# A nanobody against a RelE/ParE family toxin

A tryptophan on one of the target's helices is the landmark of this site, which also takes in a short strand, several aliphatic side chains and a run of charged residues. The target is a type II toxin-antitoxin system RelE/ParE family toxin from Longimicrobium sp., and the binder is a nanobody.

Target sequence: MDDSVKVLTSPWYMLELRALPRDHQDQIQRKLIAFAAKGWSAAMADQTVKHLQDGIYELRVLAHGPAFRLLFFVVPGRRPRLIVVTTCAAKSLTLKRRLLDAEIRRAKGRRTAWMENDKKDEEGTDER

Starting nanobody: EVQLVESGGGLVQAGGSLRLSCVASGIFFYLYRLAWYRQPPGNERDWVATITDERTRYADSVKGRFTVSRDNAKNTLYLQMNSLEPEDTATYYCWDRWFKIWGQGTLVTVSS

Modelled complex:
């Protein structure tokens, strides 16, 4: 029952997504919809999603030809489970560890920006 | 790409009611944080109400008269305005803090 997943996209993810050909955009978005419908436990169990580092997770999208990596984090304490998709990147056949580390660092920075935006909302500081 | 479109504005007599809608497109799955602002003719844009995480907050001038709500299945934010006063006359705007986008506005005119 609490296995539901709510998906929030981000401005950064949307910009990266829109830079792709339309067919790839559609494939990626269908995979996000399928993940939300499948739920957390099933997606982790079949390795559709996996934990990478420090609360950053990966959703893999296999398209005809290229593969893509969506990075996301889980917002603490939200029910049903809320994830924020921070990053959309193409997976290279010759993926190097430093490229993945850079993507993870970028996702962490975007998580920090989301948390700061969310905190301002709780404080009401921008609502005058 | 990502857009907010308000509707439901119009002319109404004092004491009347209107419901405004703000439809979001391009935003996926979950409306996170949305707000209503209003700009009276010749004045600055003022905050009216915010909805986040099922919590709502209201400007003092509208508490008890206005109710904000949302329908995530329709990507829509609502503002129910009751007991309208001439001072509520303004263009009403929807604001998404996360994407930092404004709607184009919908005009509400409250006549005496």
């Amino acid at each position: 029952m609490d296995d539901s997943v709510k998906v929030l996209t981000s401005p950064w993810y949307m910009l990266e997504l829109r830079a792709l050909p339309r067919d790839h955009q559609d494939q990626i978005q269908r995979k996000l919809i399928a993940f939300a419908a499948k739920g957390w436990s099933a997606a982790m169990a079949d390795q559709t999603v996996k934990h990478l580092q420090d609360g950053i997770y990966e959703l893999r999208v296999l398209a005809h030809g290229p593969a893509f990596r969506l990075l996301f984090f889980v917002v603490p304490g939200r029910r049903p489970r809320l994830i924020v998709v921070t990053t959309c990147a193409a997976k290279s056949l010759t993926l190097k560890r430093r490229l993945l580390d850079a993507e993870i660092r970028r996702a962490k920075g975007r998580r920090t920006a989301w948390m700061e935006n969310d905190k301002k909302d709780e404080e009401g500081t921008d609502e005058r | 790409e990502v857009q907010l479109v308000e509707s439901g504005g119009g002319l109404v007599q004092a004491g009347g009611s209107l419901r405004l809608s703000c439809v979001a497109s391009g935003i996926f799955f979950y409306l996170y944080r949305l707000a209503w602002y209003r700009q009276p003719p010749g004045n600055e844009r003022d905050w009216v109400a915010t909805i986040t995480d099922e919590r709502t907050r209201y400007a003092d001038s509208v508490k008890g008269r206005f109710t904000v709500s949302r329908d995530n299945a329709k990507n829509t934010l609502y503002l129910q305005m009751n007991s309208l006063e001439p001072e509520d006359t303004a263009t009403y705007y929807c604001w998404d803090r996360w994407f930092k986008i404004w709607g184009q506005g919908t005009l509400v005119t409250v006549s005496s």

All structures and binding outcomes here are computed, and none comes from an experiment. Numbering runs sequentially along each chain, without an antibody numbering scheme.

That tryptophan is target W114, and the starting binder rests Y32 of CDR1 and W98 of CDR3 against it. Each mutant is built on the best design so far and compared with it.

## T52N/D53Y

T52N/D53Y, in CDR2, is predicted to bind worse. Binder T52 has no stable contact, but D53 forms a salt bridge with target R78 that tyrosine cannot reproduce. The mutant has no reliable pose, so its new contacts are unknown.

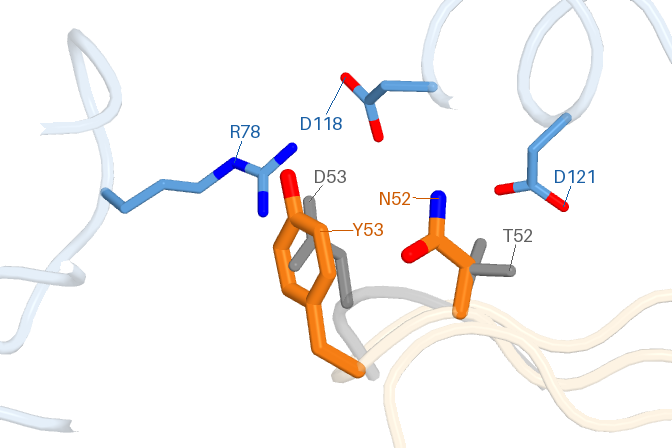
T52N/D53Y overlaid on the earlier pose near target R78, D118 and D121, with old side chains gray, new ones orange and target residues blue. Throughout, dashed lines are the polar contacts of just the one model drawn; a bond that most other predictions lack is treated as absent in the text.

## R33M/R97Y

Predicted binding is sharply reduced by R33M/R97Y. Binder R33 pairs with target D121 and E127, while R97 pairs with D126 and hydrogen-bonds to N117. The mutant cannot be placed confidently, plausibly because two positive charges facing an acidic stretch are gone.

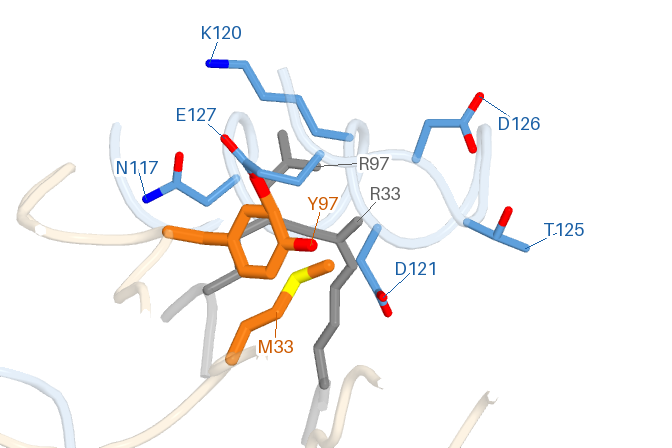
R33M/R97Y beside target N117, D121, D126 and E127.

## F28W/F29H/R33E

The CDR1 mutant F28W/F29H/R33E is predicted to bind far worse, and its pose is uncertain. Binder F28 lies against target Q29, and F29 against the hydrophobic patch of V7, L32 and I33. Histidine is more polar than that patch would seem to favor, and E33 would face acids, so either could contribute.

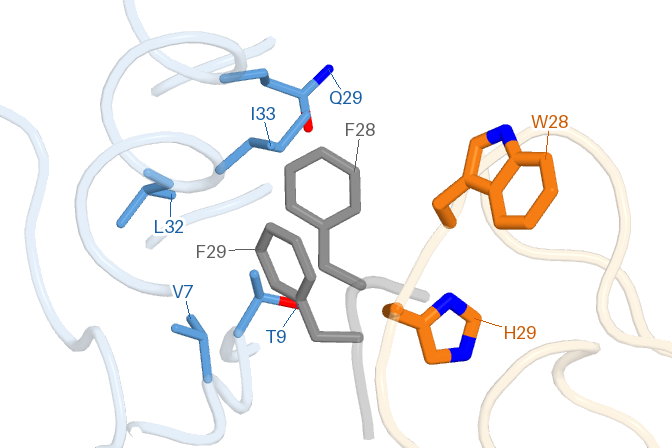
F28W/F29H/R33E overlaid on the earlier pose, showing positions 28 and 29 near target V7, Q29, L32 and I33.

## D53Y

With D53Y alone, predicted binding is reduced and no dependable pose emerges. The substitution therefore hurts without T52N, probably because it removes the negative partner of target R78.

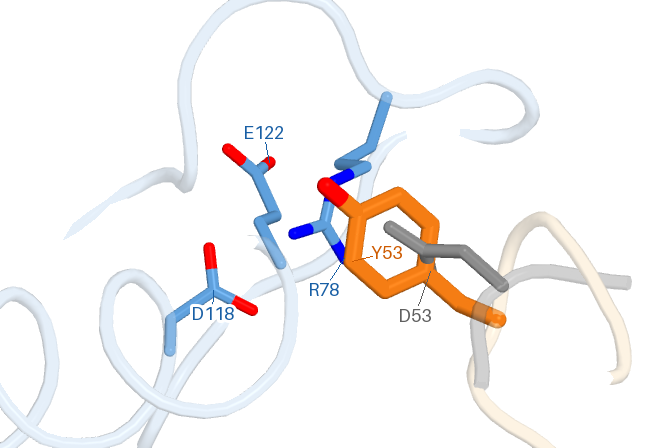
D53Y overlaid on the earlier pose near target R78, D118 and E122.

## G26A/Y30S/R57G

G26A/Y30S/R57G is predicted to bind much worse. Binder G26 only grazes target M14, but Y30 packs against K6, and R57 bonds to E127 and the D121 backbone. Shrinking two large side chains may explain why the complex no longer settles.

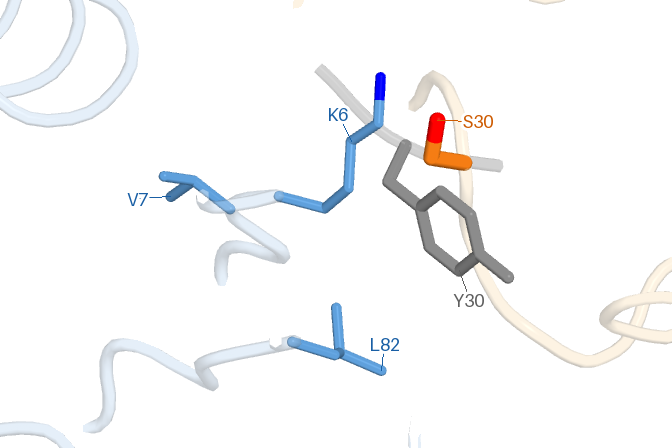
Y30S overlaid on the earlier pose near target K6, V7 and L82.

## T52D

Predicted binding is improved by T52D, which joins the best design so far. Neither threonine nor aspartate holds a steady contact here, so the effect seems indirect. Binder Y32 gains target L82, E54 pairs with K6, and R33 trades E127 for D118, while W98 loses its packing on N117.

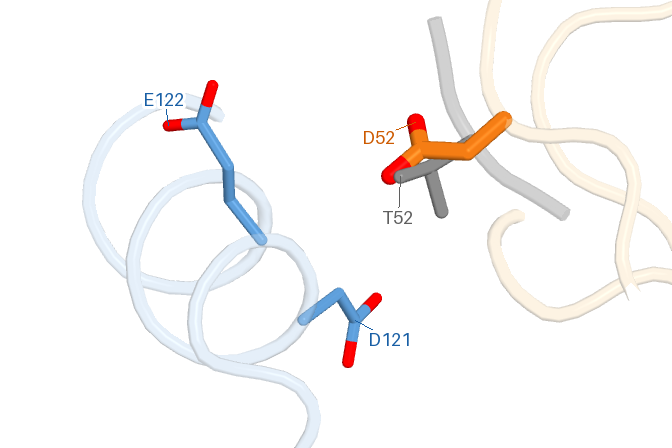
T52D near target D121 and E122.

## F29P/Y30L/R57L

For F29P/Y30L/R57L, predicted binding is greatly reduced, with no trustworthy pose. The mutant removes the binder's F29 ring from the hydrophobic patch, its Y30 ring from target K6 and L82, and its R57 salt bridge with E127. Proline might also distort the neighboring backbone hydrogen bond between binder Y30 and target V7.

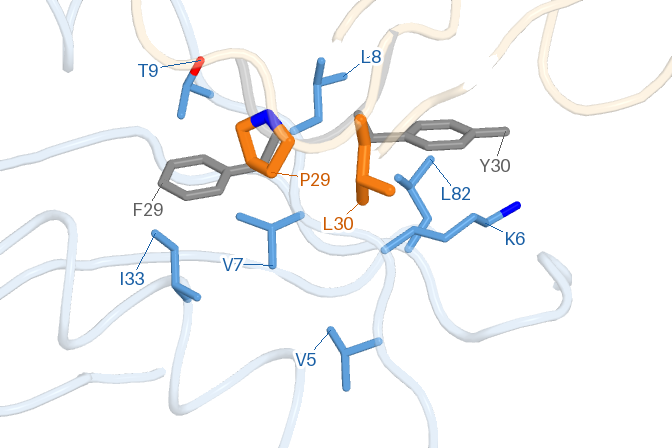
F29P/Y30L overlaid on the earlier pose near target K6, V7, T9, I33 and L82.

## D53S

D53S is predicted to bind far worse. Binder D53 now bridges both K6 and R78 of the target, and the serine mutant has no clear placement. Since neither a small polar residue nor tyrosine stands in for it, the charge is probably what matters.

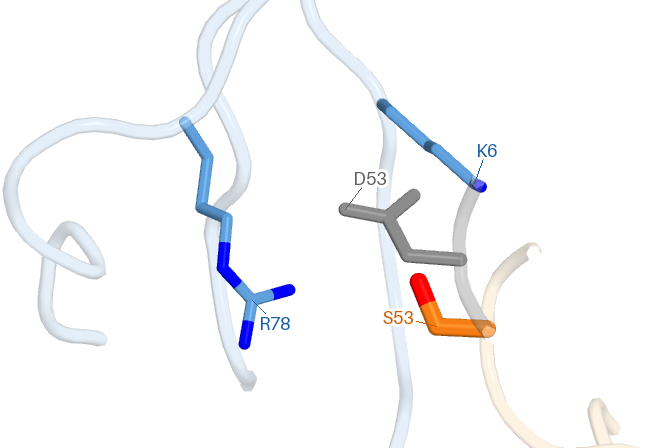
D53S beside target K6 and R78.

## F28I/F29N/R55E

Predicted binding is again much reduced with F28I/F29N/R55E, and the pose is unresolved. Binder F28 and R55 only brush target T9 and E122. Suspicion falls on replacing F29, which covers the hydrophobic patch, although E55 could also repel E122.

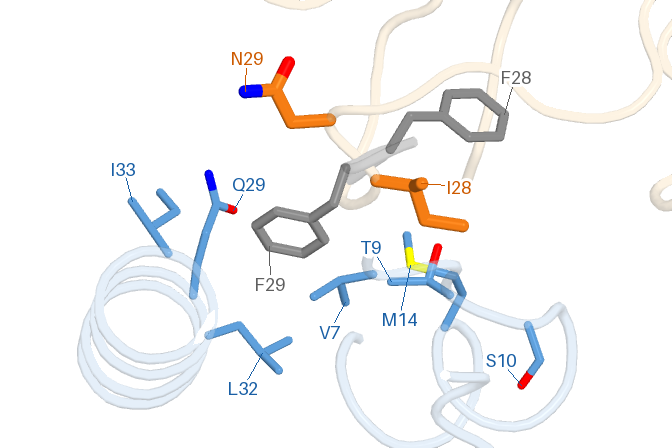
F28I/F29N overlaid on the earlier pose near target V7, T9, L32 and I33.

## Y30E/R97Y/W98I

The mutant Y30E/R97Y/W98I is predicted to bind far worse. Binder W98 spans target L8, S10, P11, W12 and W114 and hydrogen-bonds to the T9 backbone, whereas isoleucine has neither a broad ring nor a side-chain donor. The Y30 ring and R97's salt bridges with target D121 and D126 also go. With no credible pose, the costs cannot be separated.

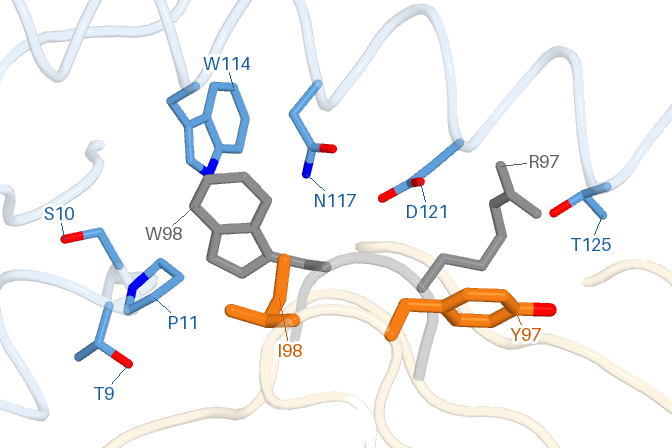
R97Y/W98I near target T9, P11, W114 and D121.

## F99R

F99R alone leaves predicted binding greatly reduced and the pose in doubt. Binder F99, in CDR3, lies on target S10, P11 and M14. This largely nonpolar surface presumably suits a ring better than a flexible, charged chain.

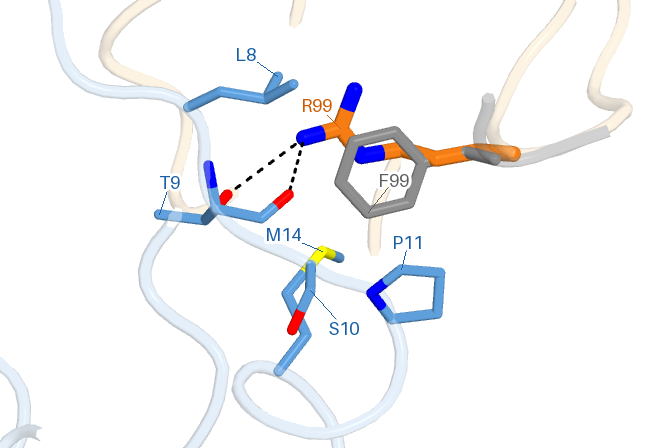
F99R beside target S10, P11 and M14.

## F28Y/F29T

F28Y/F29T is predicted to bind far better, and both substitutions are carried forward. Binder Y28 takes over the patch of target V7, L32 and I33 from F29. Meanwhile T29 hydrogen-bonds to both the side chain and backbone of target T9.

The loop appears to reseat, keeping a ring on the patch while adding polar contacts along the strand. Binder G26 also gains a backbone hydrogen bond to target R18, and I27 moves from Q29 to Y13. The credit belongs to the pair, since neither is tested alone.

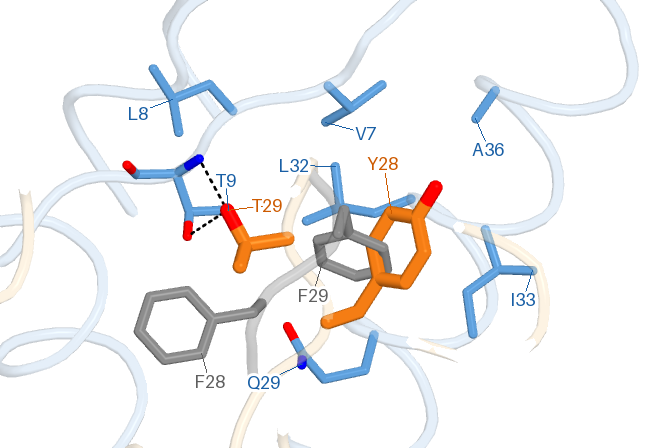
F28Y/F29T among target V7, T9, Q29, L32 and I33.

## T29N

With T29N, predicted binding is steeply reduced and no firm pose remains. Asparagine can hydrogen-bond too, so polarity alone seems insufficient. In this arrangement, threonine's short, branched side chain probably sets its hydroxyl at the right distance from target T9.

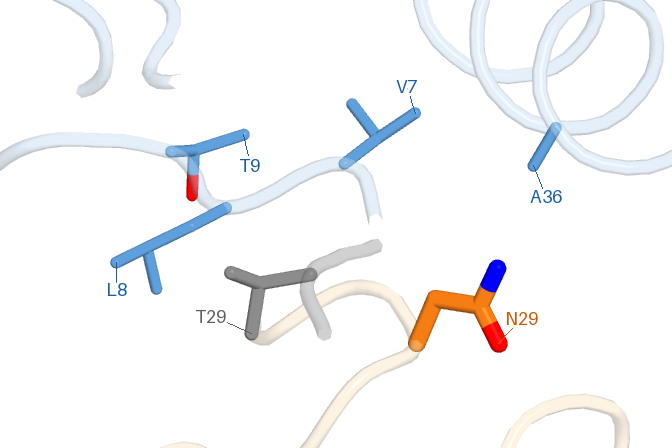
T29N overlaid on the earlier pose near target V7, L8 and T9.

## Y28K/Y30I/T50G

Y28K/Y30I/T50G is predicted to bind much worse, without a convincing pose. It puts a charge where binder Y28 covers the hydrophobic patch, removes the Y30 ring from target K6, V7, L8 and L82, and deletes T50's hydrogen bond to E127. Any of these could contribute.

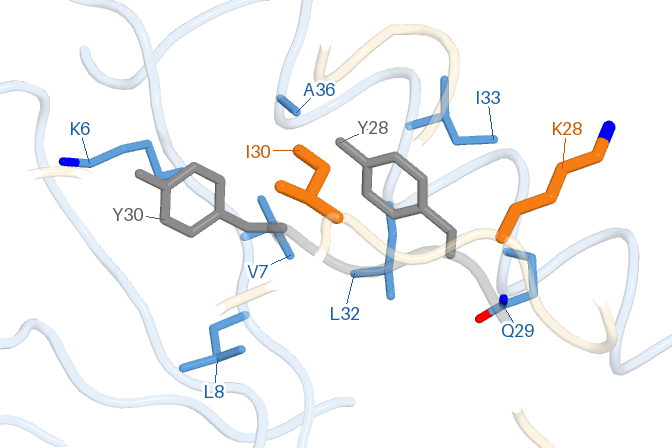
Y28K/Y30I overlaid on the earlier pose near target K6, V7, L8, L32 and I33.

## D52K/K100D

Predicted binding is reduced by D52K/K100D. Unlike aspartate, binder K52 reaches target D118, forming a salt bridge and a hydrogen bond to its backbone. Position 100 has no steady contact either way. However, CDR1 shifts: G26 loses target R18, Y28 loses V7, and I27 trades L17 for T9 and Q29. These losses may outweigh the new bridge.

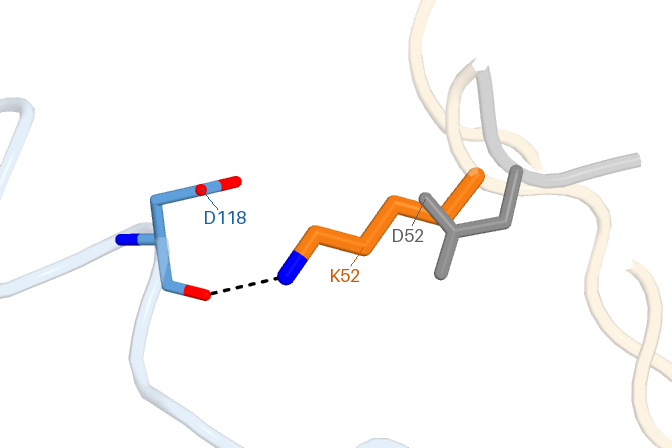
D52K beside target D118.

## D53W/W98M

D53W/W98M is predicted to bind worse. Binder W53 packs against target K6, R78, R79, P80 and L82 but gives up the salt bridges. M98 retains only target W114, losing the wider packing and the bond to T9, and binder Y30 loses contacts too. The added bulk at position 53 apparently does not make up for these losses.

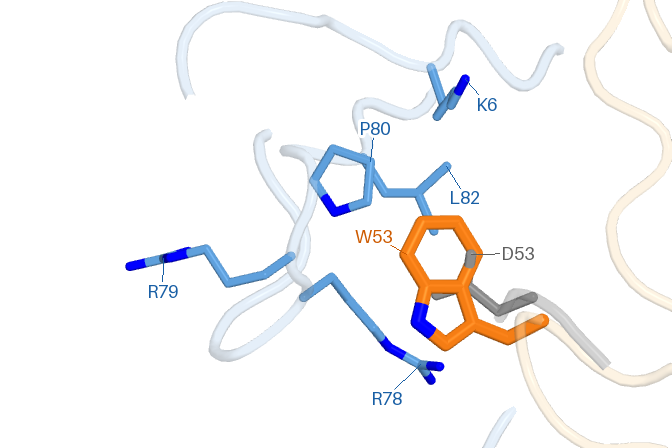
D53W against target K6, R78, R79, P80 and L82.

## Y28F/F99R/K100D

Under Y28F/F99R/K100D, predicted binding is strongly reduced. Binder F28 keeps the hydrophobic patch and D100 makes no steady contact, but R99 leaves target P11 and M14 and merely skims L8. Binder V2, G26 and I27 also lose contacts. F99R is the likeliest cause, given its earlier result alone.

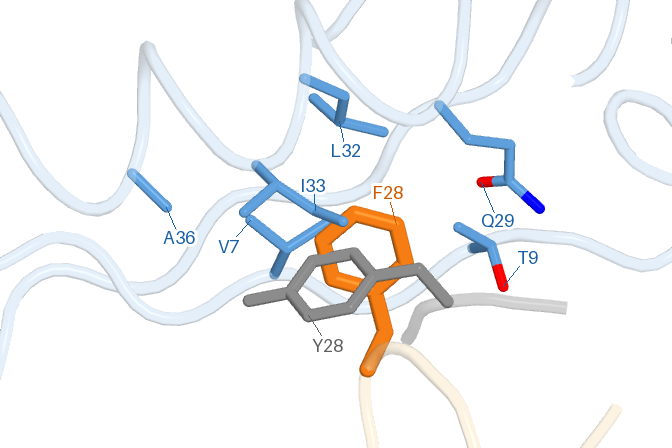
Y28F near target V7, L32 and I33.

## L34M/D52K/E54D

L34M/D52K/E54D is predicted to bind better, and all three substitutions are kept. Binder K52 again engages target D118. Position 34 stays out of contact, and the shorter D54 gives up E54's contacts with target K6 and P80. Binder R33 gains a bond to the target K120 backbone, R97 to N117, and W98 regains W12, though I27 and Y30 lose some packing.

D52K thus appears in both a loss and a gain, so its accompanying substitutions matter and the salt bridge cannot take sole credit.

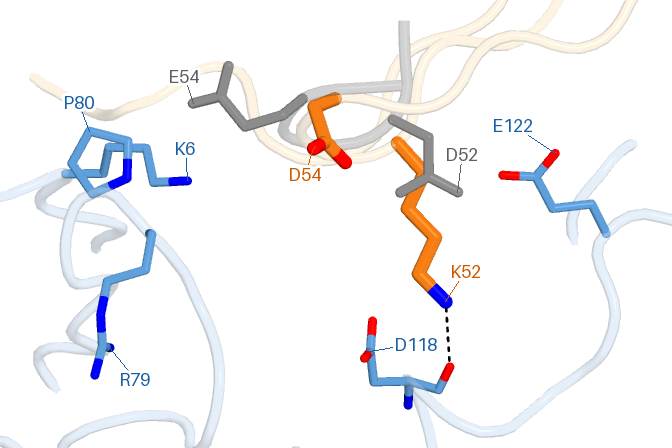
D52K/E54D near target K6, P80, D118 and E122.

## Y30F/Y32W

Predicted binding is greatly reduced by Y30F/Y32W. Binder F30 preserves the contacts of tyrosine. W32 still packs on target L8, L82 and W114, but lacks Y32's hydrogen bonds to R78 and D118. Losing that hydroxyl is the most plausible explanation, though neither substitution is isolated.

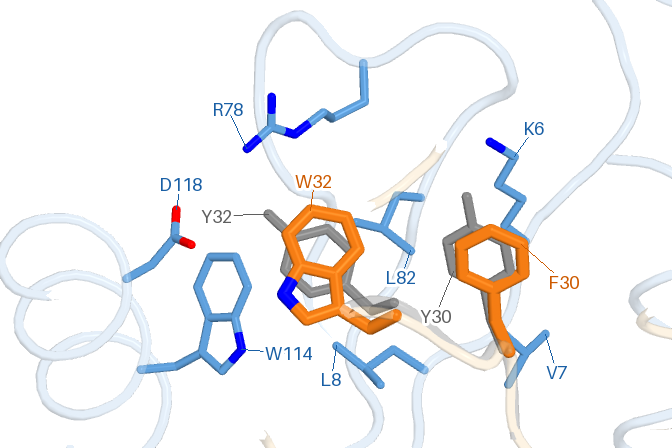
Y30F/Y32W among target K6, L8, R78, L82, W114 and D118.

## What this target wants

The best design overall is the L34M/D52K/E54D mutant, which differs from the start by F28Y/F29T/L34M/T52K/E54D. It is predicted to bind far better than the starting nanobody, with a confidently modelled interface.

Final sequence: EVQLVESGGGLVQAGGSLRLSCVASGIYTYLYRMAWYRQPPGNERDWVATIKDDRTRYADSVKGRFTVSRDNAKNTLYLQMNSLEPEDTATYYCWDRWFKIWGQGTLVTVSS

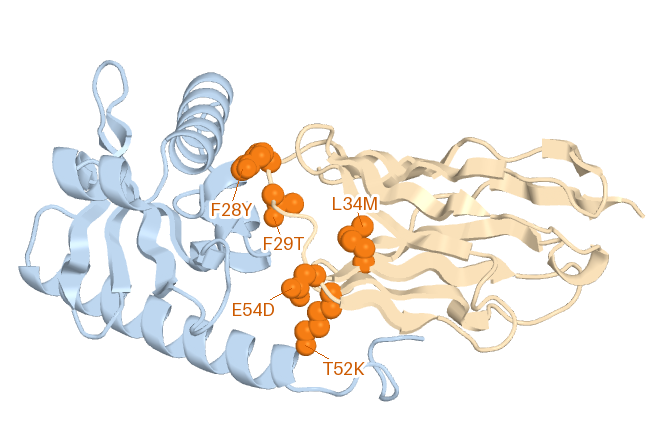
The final complex, with the target pale blue, the binder pale orange and side chains that differ from the start as orange spheres.

The predictions favor a CDR1 that follows the target's strand. An aromatic ring at binder position 28 covers target V7, L32 and I33, threonine at 29 bonds to T9, and Y30 packs on K6 and L82 while pairing with the V7 backbone. Binder Y32 combines packing on target W114 with hydrogen bonds to R78 and D118. In CDR3, the models favor W98 between target P11 and W114, and F99 on P11 and M14.

Around this core, the predictions favor complementary charges and polar partners: binder D53 for target K6 and R78, R33 for D118, and R97 for N117. Binder K52 also pairs with D118, though its value depends on context.

The clearest things to avoid, each predicted to hurt by itself, are neutralizing binder D53, putting arginine at 99 and replacing T29 with asparagine. Combined substitutions also argue against leaving the hydrophobic patch without a ring, shrinking W98 or losing the Y32 hydroxyl.